Tuning a helical minibinder against a CopG domain protein

The surface this binder covers is a long, mostly hydrophobic stretch formed by several target helices, with leucine, valine and aromatic side chains along the middle and charged residues around the rim. The target is a ribbon-helix-helix CopG domain-containing protein from Hyphomicrobiales, possibly just one domain of it. All structures and binding effects described here come from computer prediction, and none was measured at the bench.

Target sequence: MVKPRENRVPIMMSEEELRAIDDWRFENRIATRSDAVRRLVQIALRFERQFDSLHSEARALTEFVPQTIDQLNKDMNQPDKEAWDASVGLQVLIALLNQSEGQKRLLSILFGVLGESATLKDEQATASAIARTDEAAEEYYKSIDELLSPLVNKWEDQK

Starting binder, 93 residues: SRLELAHKFLEKAKEYLKDFKKENPNPSPEELYKLLILDNAFFNFKLYLIFKELNSPYAQEFFEEAKEILSSDEFKDVFPEFLEEIEEEEKEE

Backbone model:
């Protein structure tokens, strides 16, 4: 059952704001200002709901590598330990695997947000660009996995 | 533009990884360490592209982090022409 719109919200807008809305709706083939505003509000609310979480996760992932490097440098600078031994190698391998999984997951979420935004805007070219970038990311992580997977069994067996 | 530079780097990174796999079928811990650091630069450029499309105020933060990584002693000789292109792009701003 479709429920009628029962709420009116009077809004004063500047000439510049109305021109921006009109430009946007014309580019996106949207017939009315009211429909454009409702779509833009939906896009903004979906973006805001996801934005802080996505940014926080992205920052955490970019800081993971500096933190890992700090720990590796401590381990390599021990007086009785050889640099680049198997223990350091295993730590780096685990860091790459954890980083790759986190990156893959976050990028999947971000491409979802971008795809949803492009769909709401009815933008075919943007949706195609997002799909190509997503495919390129999948190719990259496939290559990382192909490189690292054989090493996991080998280095775990060496202990 | 910075967008074009980020796309260009992502393509170079894919080629670098392909060459790395062929030349290092059994990579050493040190080679993996360099890949870990480079992979973070790739990730920061990907985040830049995405957050720029989202019109995020944080987009430039990721670009600058990636640039800092590539300018380090470990990598400045790996992508020297790309660093030159970044400097030329920044002068136009």
């Amino acid at each position: 059952m479709v429920k009628p719109r029962e709420n009116r919200v009077p809004i004063m807008m500047s000439e510049e704001e109305l021109r921006a809305i009109d430009d946007w709706r014309f580019e996106n083939r949207i017939a009315t200002r009211s429909d454009a505003v409702r779509r833009l509000v939906q896009i903004a609310l979906r973006f805001e709901r996801q934005f802080d979480s996505l940014h926080s996760e992205a920052r955490a992932l970019t800081e993971f590598v500096p933190q890992t490097i700090d720990q590796l440098n401590k381990d390599m600078n021990q007086p009785d330990k050889e640099a680049w031994d198997a223990s350091v190698g295993l730590q780096v391998l685990i860091a790459l695997l954890n980083q790759s999984e986190g990156q893959k997951r976050l990028l999947s979420i971000l491409f979802g947000v971008l795809g949803e935004s492009a769909t709401l805007k009815d933008e075919q070219a943007t949706a195609s660009a997002i799909a190509r970038t997503d495919e390129a990311a999948e190719e990259y992580y496939k290559s990382i996995d192909e490189l690292l997977s054989p090493l996991v069994n080998k280095w775990e067996d060496q202990k | 533009s910075r967008l074009e530079l980020a796309h260009k780097f992502l393509e170079k990174a894919k080629e670098y990884l392909k060459d790395f796999k062929k030349e290092n079928p059994n990579p050493s811990p040190e080679e993996l360490y360099k890949l870990l650091i480079l992979d973070n630069a790739f990730f920061n450029f990907k985040l830049y592209l995405i957050f720029k499309e989202l019109n995020s105020p944080y987009a430039q933060e990721f670009f600058e982090e990636a640039k800092e990584i590539l300018s380090s002693d470990e990598f400045k000789d790996v992508f020297p022409e790309f660093l030159e292109e970044i400097e030329e792009e920044e002068k136009e701003e």

The binder's first helix lies along target Glu139 to Leu147. Its second helix runs across the hydrophobic surface from target Trp84 to Leu114, and the start of its third sits by target His55 and Arg59. A script chooses the mutations, and each trial is compared with the best design so far, which I call the template. Mutations always refer to the binder.

Trial 1 is L32F, which is predicted to destabilize the complex severely. Binder Leu32, early in helix 2, nestles among target Val92, Leu96, Leu151 and Trp155. Phenylalanine reaches target Leu147 and Leu148 but gives up Trp155, and binder Pro29 loses that tryptophan too. The site probably suits a branched aliphatic group better than a large, flat ring. The template stays as it is.

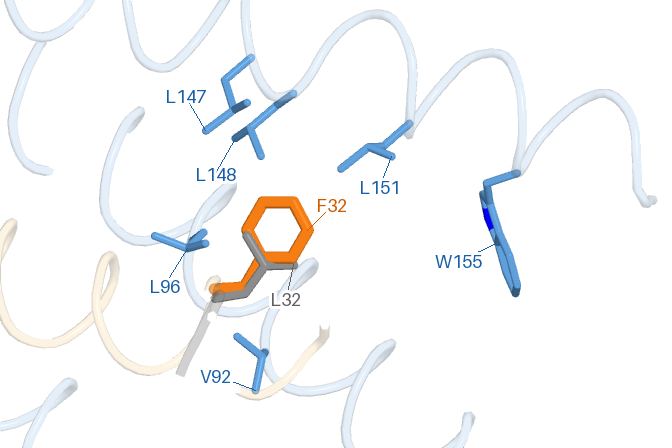
L32F beside target Val92, Leu96, Leu151 and Trp155, with the old side chain in gray, the new one in orange and target residues in blue. Dashes in these pictures mark polar contacts in a single prediction; some don't hold up in repeat predictions, and the text doesn't count them.

Trial 2 tries P27V, and the variant is predicted to bind far more weakly. Binder Pro27 sits in the loop between the first two helices and rests on target Leu151. With valine there, the model finds no dependable placement for the binder, so there are no new contacts to read. Valine is also hydrophobic, so my guess is that proline's backbone restraint is what matters. The mutation is dropped.

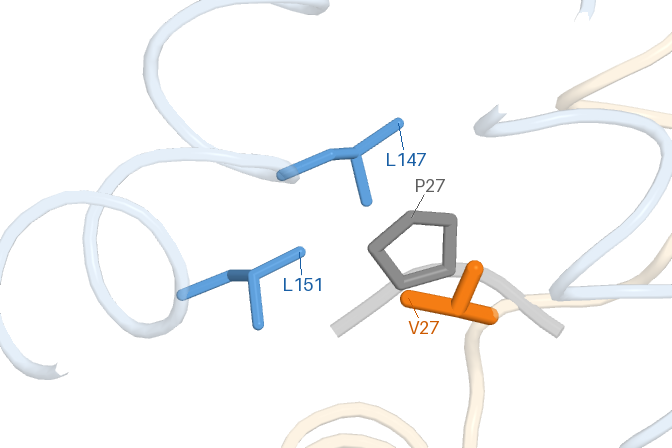
P27V near target Leu147 and Leu151.

In trial 3, N26D/P27L is expected to hurt. Binder Asn26 hydrogen-bonds to target Lys154, whereas aspartate makes no lasting contact despite its complementary charge. Leu27 keeps target Leu151 and adds Leu147, but back in helix 1, binder Phe20 comes off Leu147 and Lys21 loses its salt bridge to target Glu146. That fits the idea that proline shapes this loop, although the two mutations cannot be separated. Neither is kept.

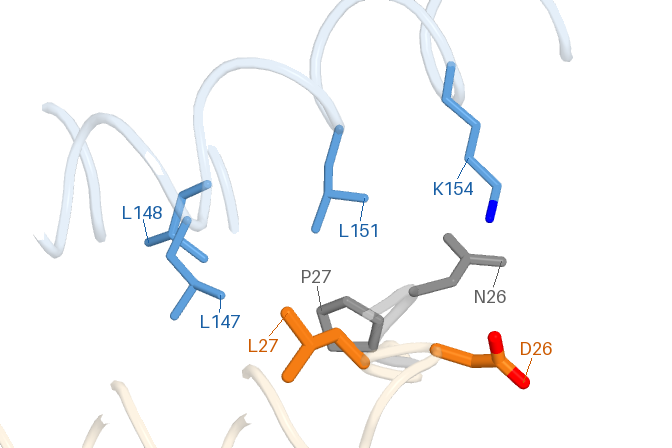
N26D/P27L with target Leu147, Leu148, Leu151 and Lys154.

Trial 4, L17M/L36R, is predicted to destabilize the complex greatly. Binder Leu17 in helix 1 lies against target Tyr140, Ser143 and Ile144, while Leu36 in helix 2 meets target Val65, Ala95 and Leu96. The variant has no reliable modelled arrangement. Burying an arginine among nonpolar groups is usually costly, which is one plausible cause, but the more flexible methionine may contribute as well. Both leucines stay.

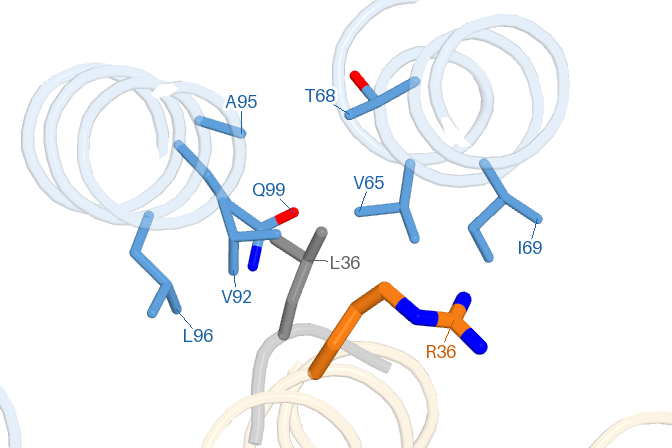
L36R, with the variant overlaid on the earlier design's pose, among target Val65, Ala95, Leu96 and their neighbors.

With N40H, trial 5 is predicted to bind more tightly. Binder Asn40, midway along helix 2, hydrogen-bonds to the backbone of target Thr62 and touches Val65. Histidine gives up that bond and lies against both residues. Elsewhere, binder Leu36 picks up target Val92, and Lys14 settles against target Glu139 and Tyr140. The ring likely covers this partly nonpolar patch better than a small amide does, enough to outweigh the lost bond. This becomes the template.

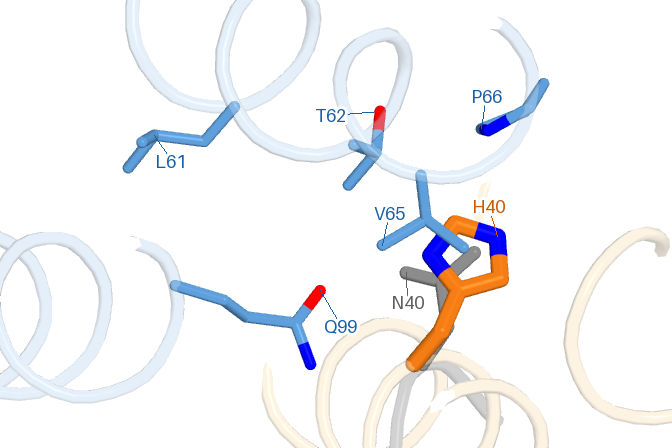
N40H next to target Thr62, Val65 and Pro66.

Trial 6 adds E30K/K46V and is predicted to stabilize the complex. At binder position 30, near the start of helix 2, glutamate and lysine both lean on target Trp84. Farther along, Lys46 hydrogen-bonds to target Tyr141 in the current template, while valine makes a nonpolar contact with target Leu107. A compact hydrophobic group seems a sensible neighbor for that leucine, and lysine can interact favorably with an aromatic ring, so either could contribute. Both are carried forward, making the template N40H plus E30K/K46V.

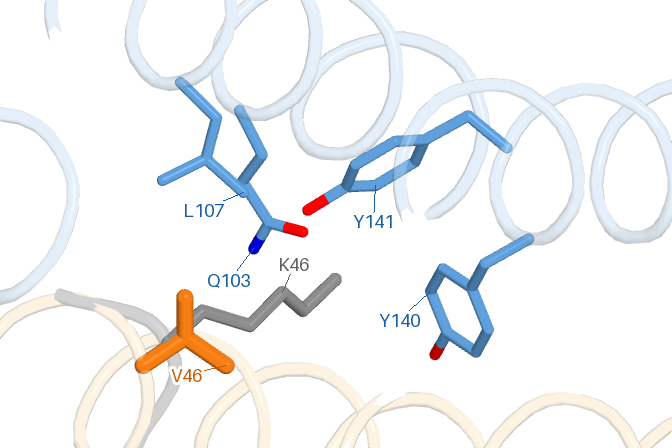
K46V with target Gln103, Leu107, Tyr140 and Tyr141.

For trial 7, I50V/F62L, predicted binding is essentially unchanged. Valine at binder position 50, late in helix 2, still reaches the same target Leu110, Phe111 and Leu114 as isoleucine. In helix 3, shrinking binder Phe62 to leucine keeps target Thr62 but loses His55 and Ala58. Nearby, binder Ser56 gains a hydrogen bond to target His55, so local rearrangement may make up the difference. The template is retained.

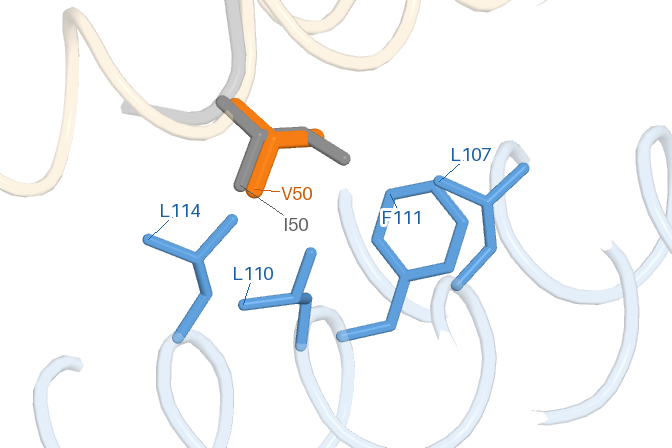
I50V facing target Leu107, Leu110, Phe111 and Leu114.

Trial 8 brings I50Q/F51L, expected neither to help nor to hurt. Binder Gln50 keeps isoleucine's hydrophobic partners and adds a hydrogen bond to the backbone of target Leu107. Binder Phe51 contacts target Phe51, His55, Ala58 and Leu110, but its leucine replacement only grazes target Phe51. Either gain and loss cancel, or this end of helix 2 is simply forgiving. The pair is not adopted.

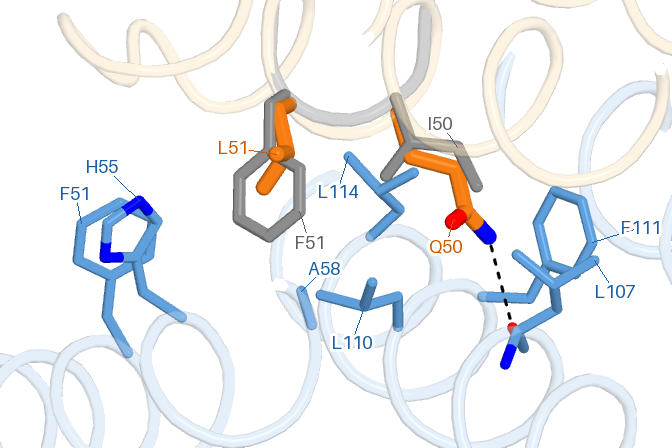
I50Q/F51L with target Phe51, His55, Ala58, Leu107 and Leu110 among the surrounding residues.

Trial 9 tests L10F, which is predicted to bind about as tightly as the template. Binder Leu10 in helix 1 covers target Ala136 and Ala137, and phenylalanine extends from there to target Leu107 and Tyr140. There appears to be room for a ring, but the added contact brings no clear benefit, so leucine remains.

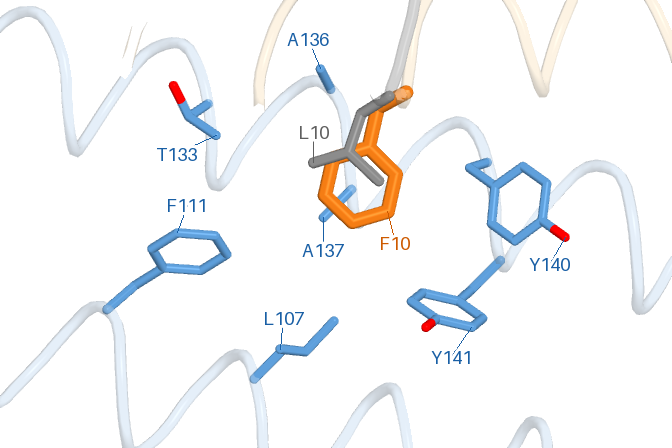
L10F near target Leu107, Ala136, Ala137 and Tyr140.

R2N, in trial 10, leaves the predicted stability of the complex where it was. Binder position 2 is at the very start of helix 1, and neither arginine nor asparagine holds a contact with the target. That probably explains why removing the charge matters so little. Arg2 stays.

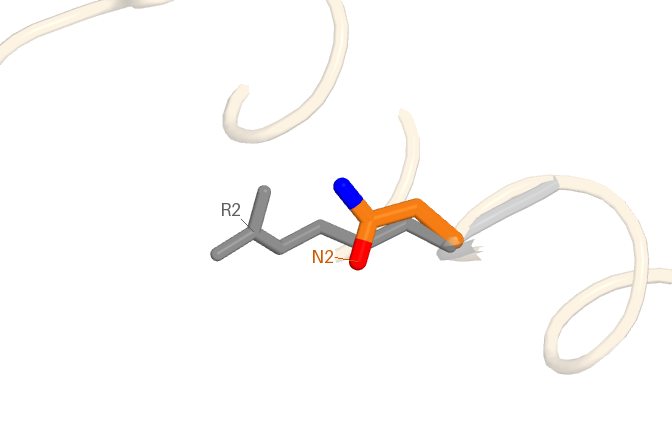
R2N, with no target residue close enough to draw.

Trial 11 combines K14F/P29K and is predicted to bind more weakly. Binder Lys14 forms a salt bridge with target Glu139 and lies along Ala136 and Tyr140. Phenylalanine touches Glu139 and Ser143 but cannot pair with the charge. Binder Pro29, at the start of helix 2, fits against target Trp84, Gly89 and Trp155. Lysine there hydrogen-bonds to the backbone of target Asp85 but loses Trp84. The missing salt bridge, the missing proline on tryptophan, or both could be responsible, and the template is unchanged.

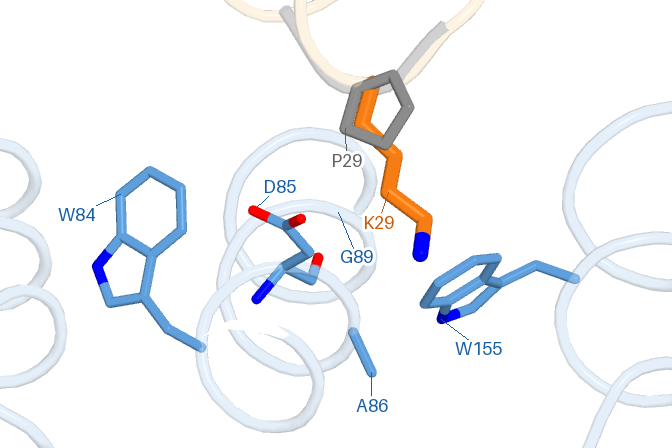
P29K with target Trp84, Asp85, Gly89 and Trp155.

In trial 12, N26H/K30E is expected to make no real difference. Histidine at binder position 26 merely brushes target Lys154, where asparagine makes a hydrogen bond, and the restored Glu30 rests on target Trp84 as lysine does. Unless the effects cancel, neither that bond nor the charge at position 30 matters much. The template keeps Asn26 and Lys30.

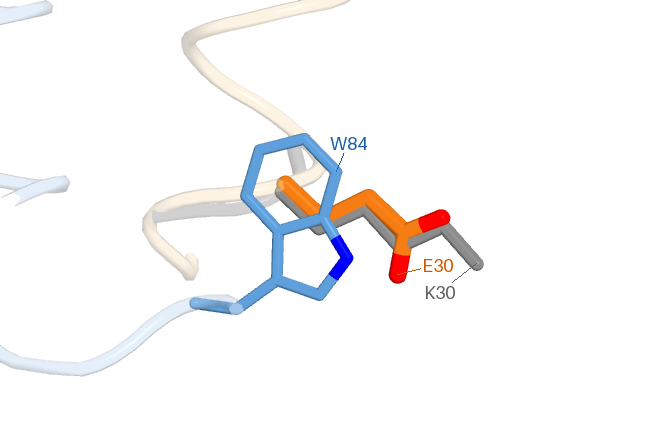
K30E beside target Trp84.

Trial 13 is F42L, with no appreciable effect on predicted binding. Both side chains at this helix 2 position contact target Tyr140, while a few other contacts shift, with binder Leu32 leaving target Leu96 and Asp39 reaching it. Nonpolar contact with the tyrosine seems to be enough, with or without a ring. Phe42 is retained.

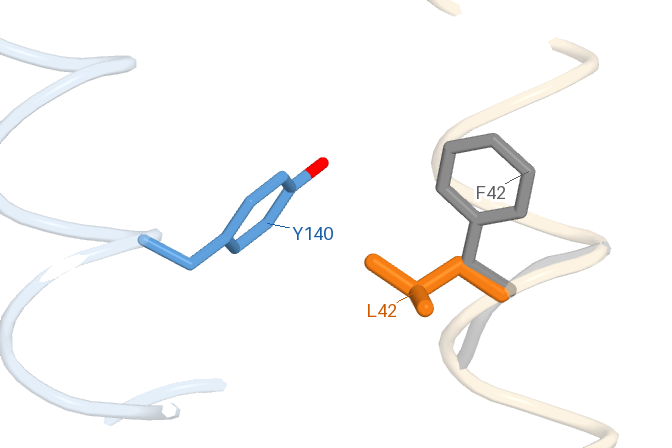
F42L against target Tyr140.

The D77N mutation of trial 14 is predicted neither to stabilize nor to destabilize the complex. Binder position 77 is in a loop, and both the acid and the amide stay clear of the target, so little change is unsurprising. It is not carried forward.

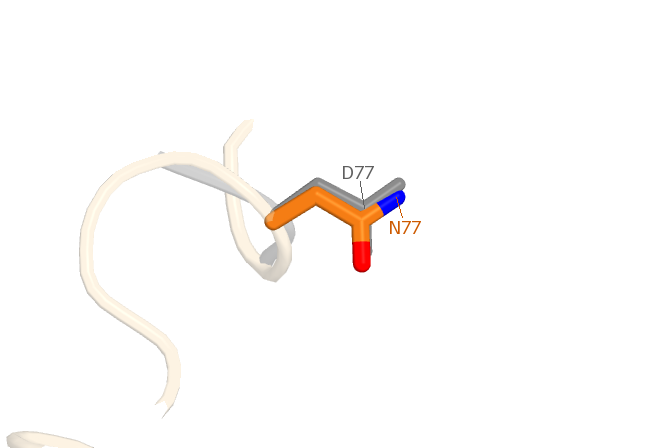
D77N, with no target residue within drawing range.

Trial 15 makes N55D, and predicted binding again holds level. Binder position 55, in the loop after helix 2, has no persistent target partner as either residue, so the added charge presumably has little to act on. Asn55 stays.

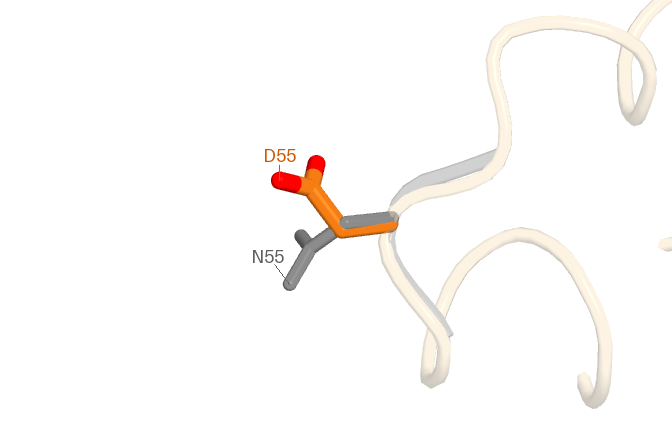
N55D, with no target residue near enough to show.

The best design overall is the template from trial 6, carrying E30K/N40H/K46V. It is predicted to bind far more tightly than the starting binder, and its interface is modelled with confidence.

Final binder: SRLELAHKFLEKAKEYLKDFKKENPNPSPKELYKLLILDHAFFNFVLYLIFKELNSPYAQEFFEEAKEILSSDEFKDVFPEFLEEIEEEEKEE

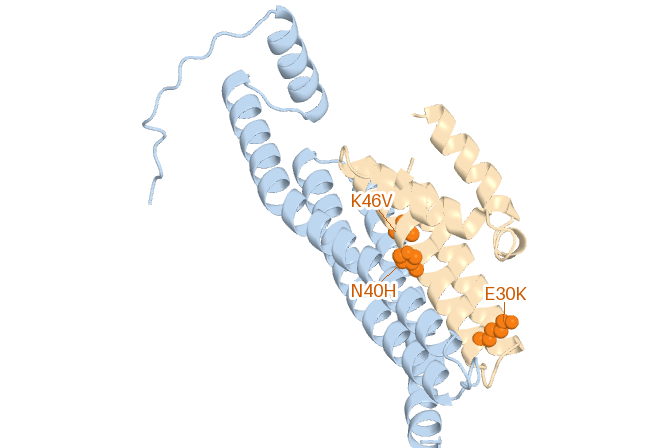
The whole final complex, with the target in pale blue, the binder in pale orange and the side chains that differ from the start as orange spheres.

For this target, the predictions favor a well-fitted hydrophobic face on binder helix 2. That means leucine at 32 against target Leu151 and Trp155, leucine at 36 against Val65 and Leu96, and histidine over asparagine at 40 against Thr62 and Val65. Valine at 46 suits target Leu107, though its benefit is only seen together with E30K. Binder Tyr33, Asp39 and Phe43 also sit in the modelled interface but are untested.

The predictions also favor keeping Pro27 in the loop and, on evidence from paired mutations, Pro29 by the target's tryptophans, Leu17 on Tyr140 and Ile144, and Lys14 opposite Glu139. Binder positions 10 and 42 accept leucine or phenylalanine, positions 30, 50, 51 and 62 look tolerant in the combinations tried, and the swaps at 2, 55 and 77 offer nothing. The changes to avoid are a bulky ring at 32, loss of the loop proline and, probably, a buried charge at 36.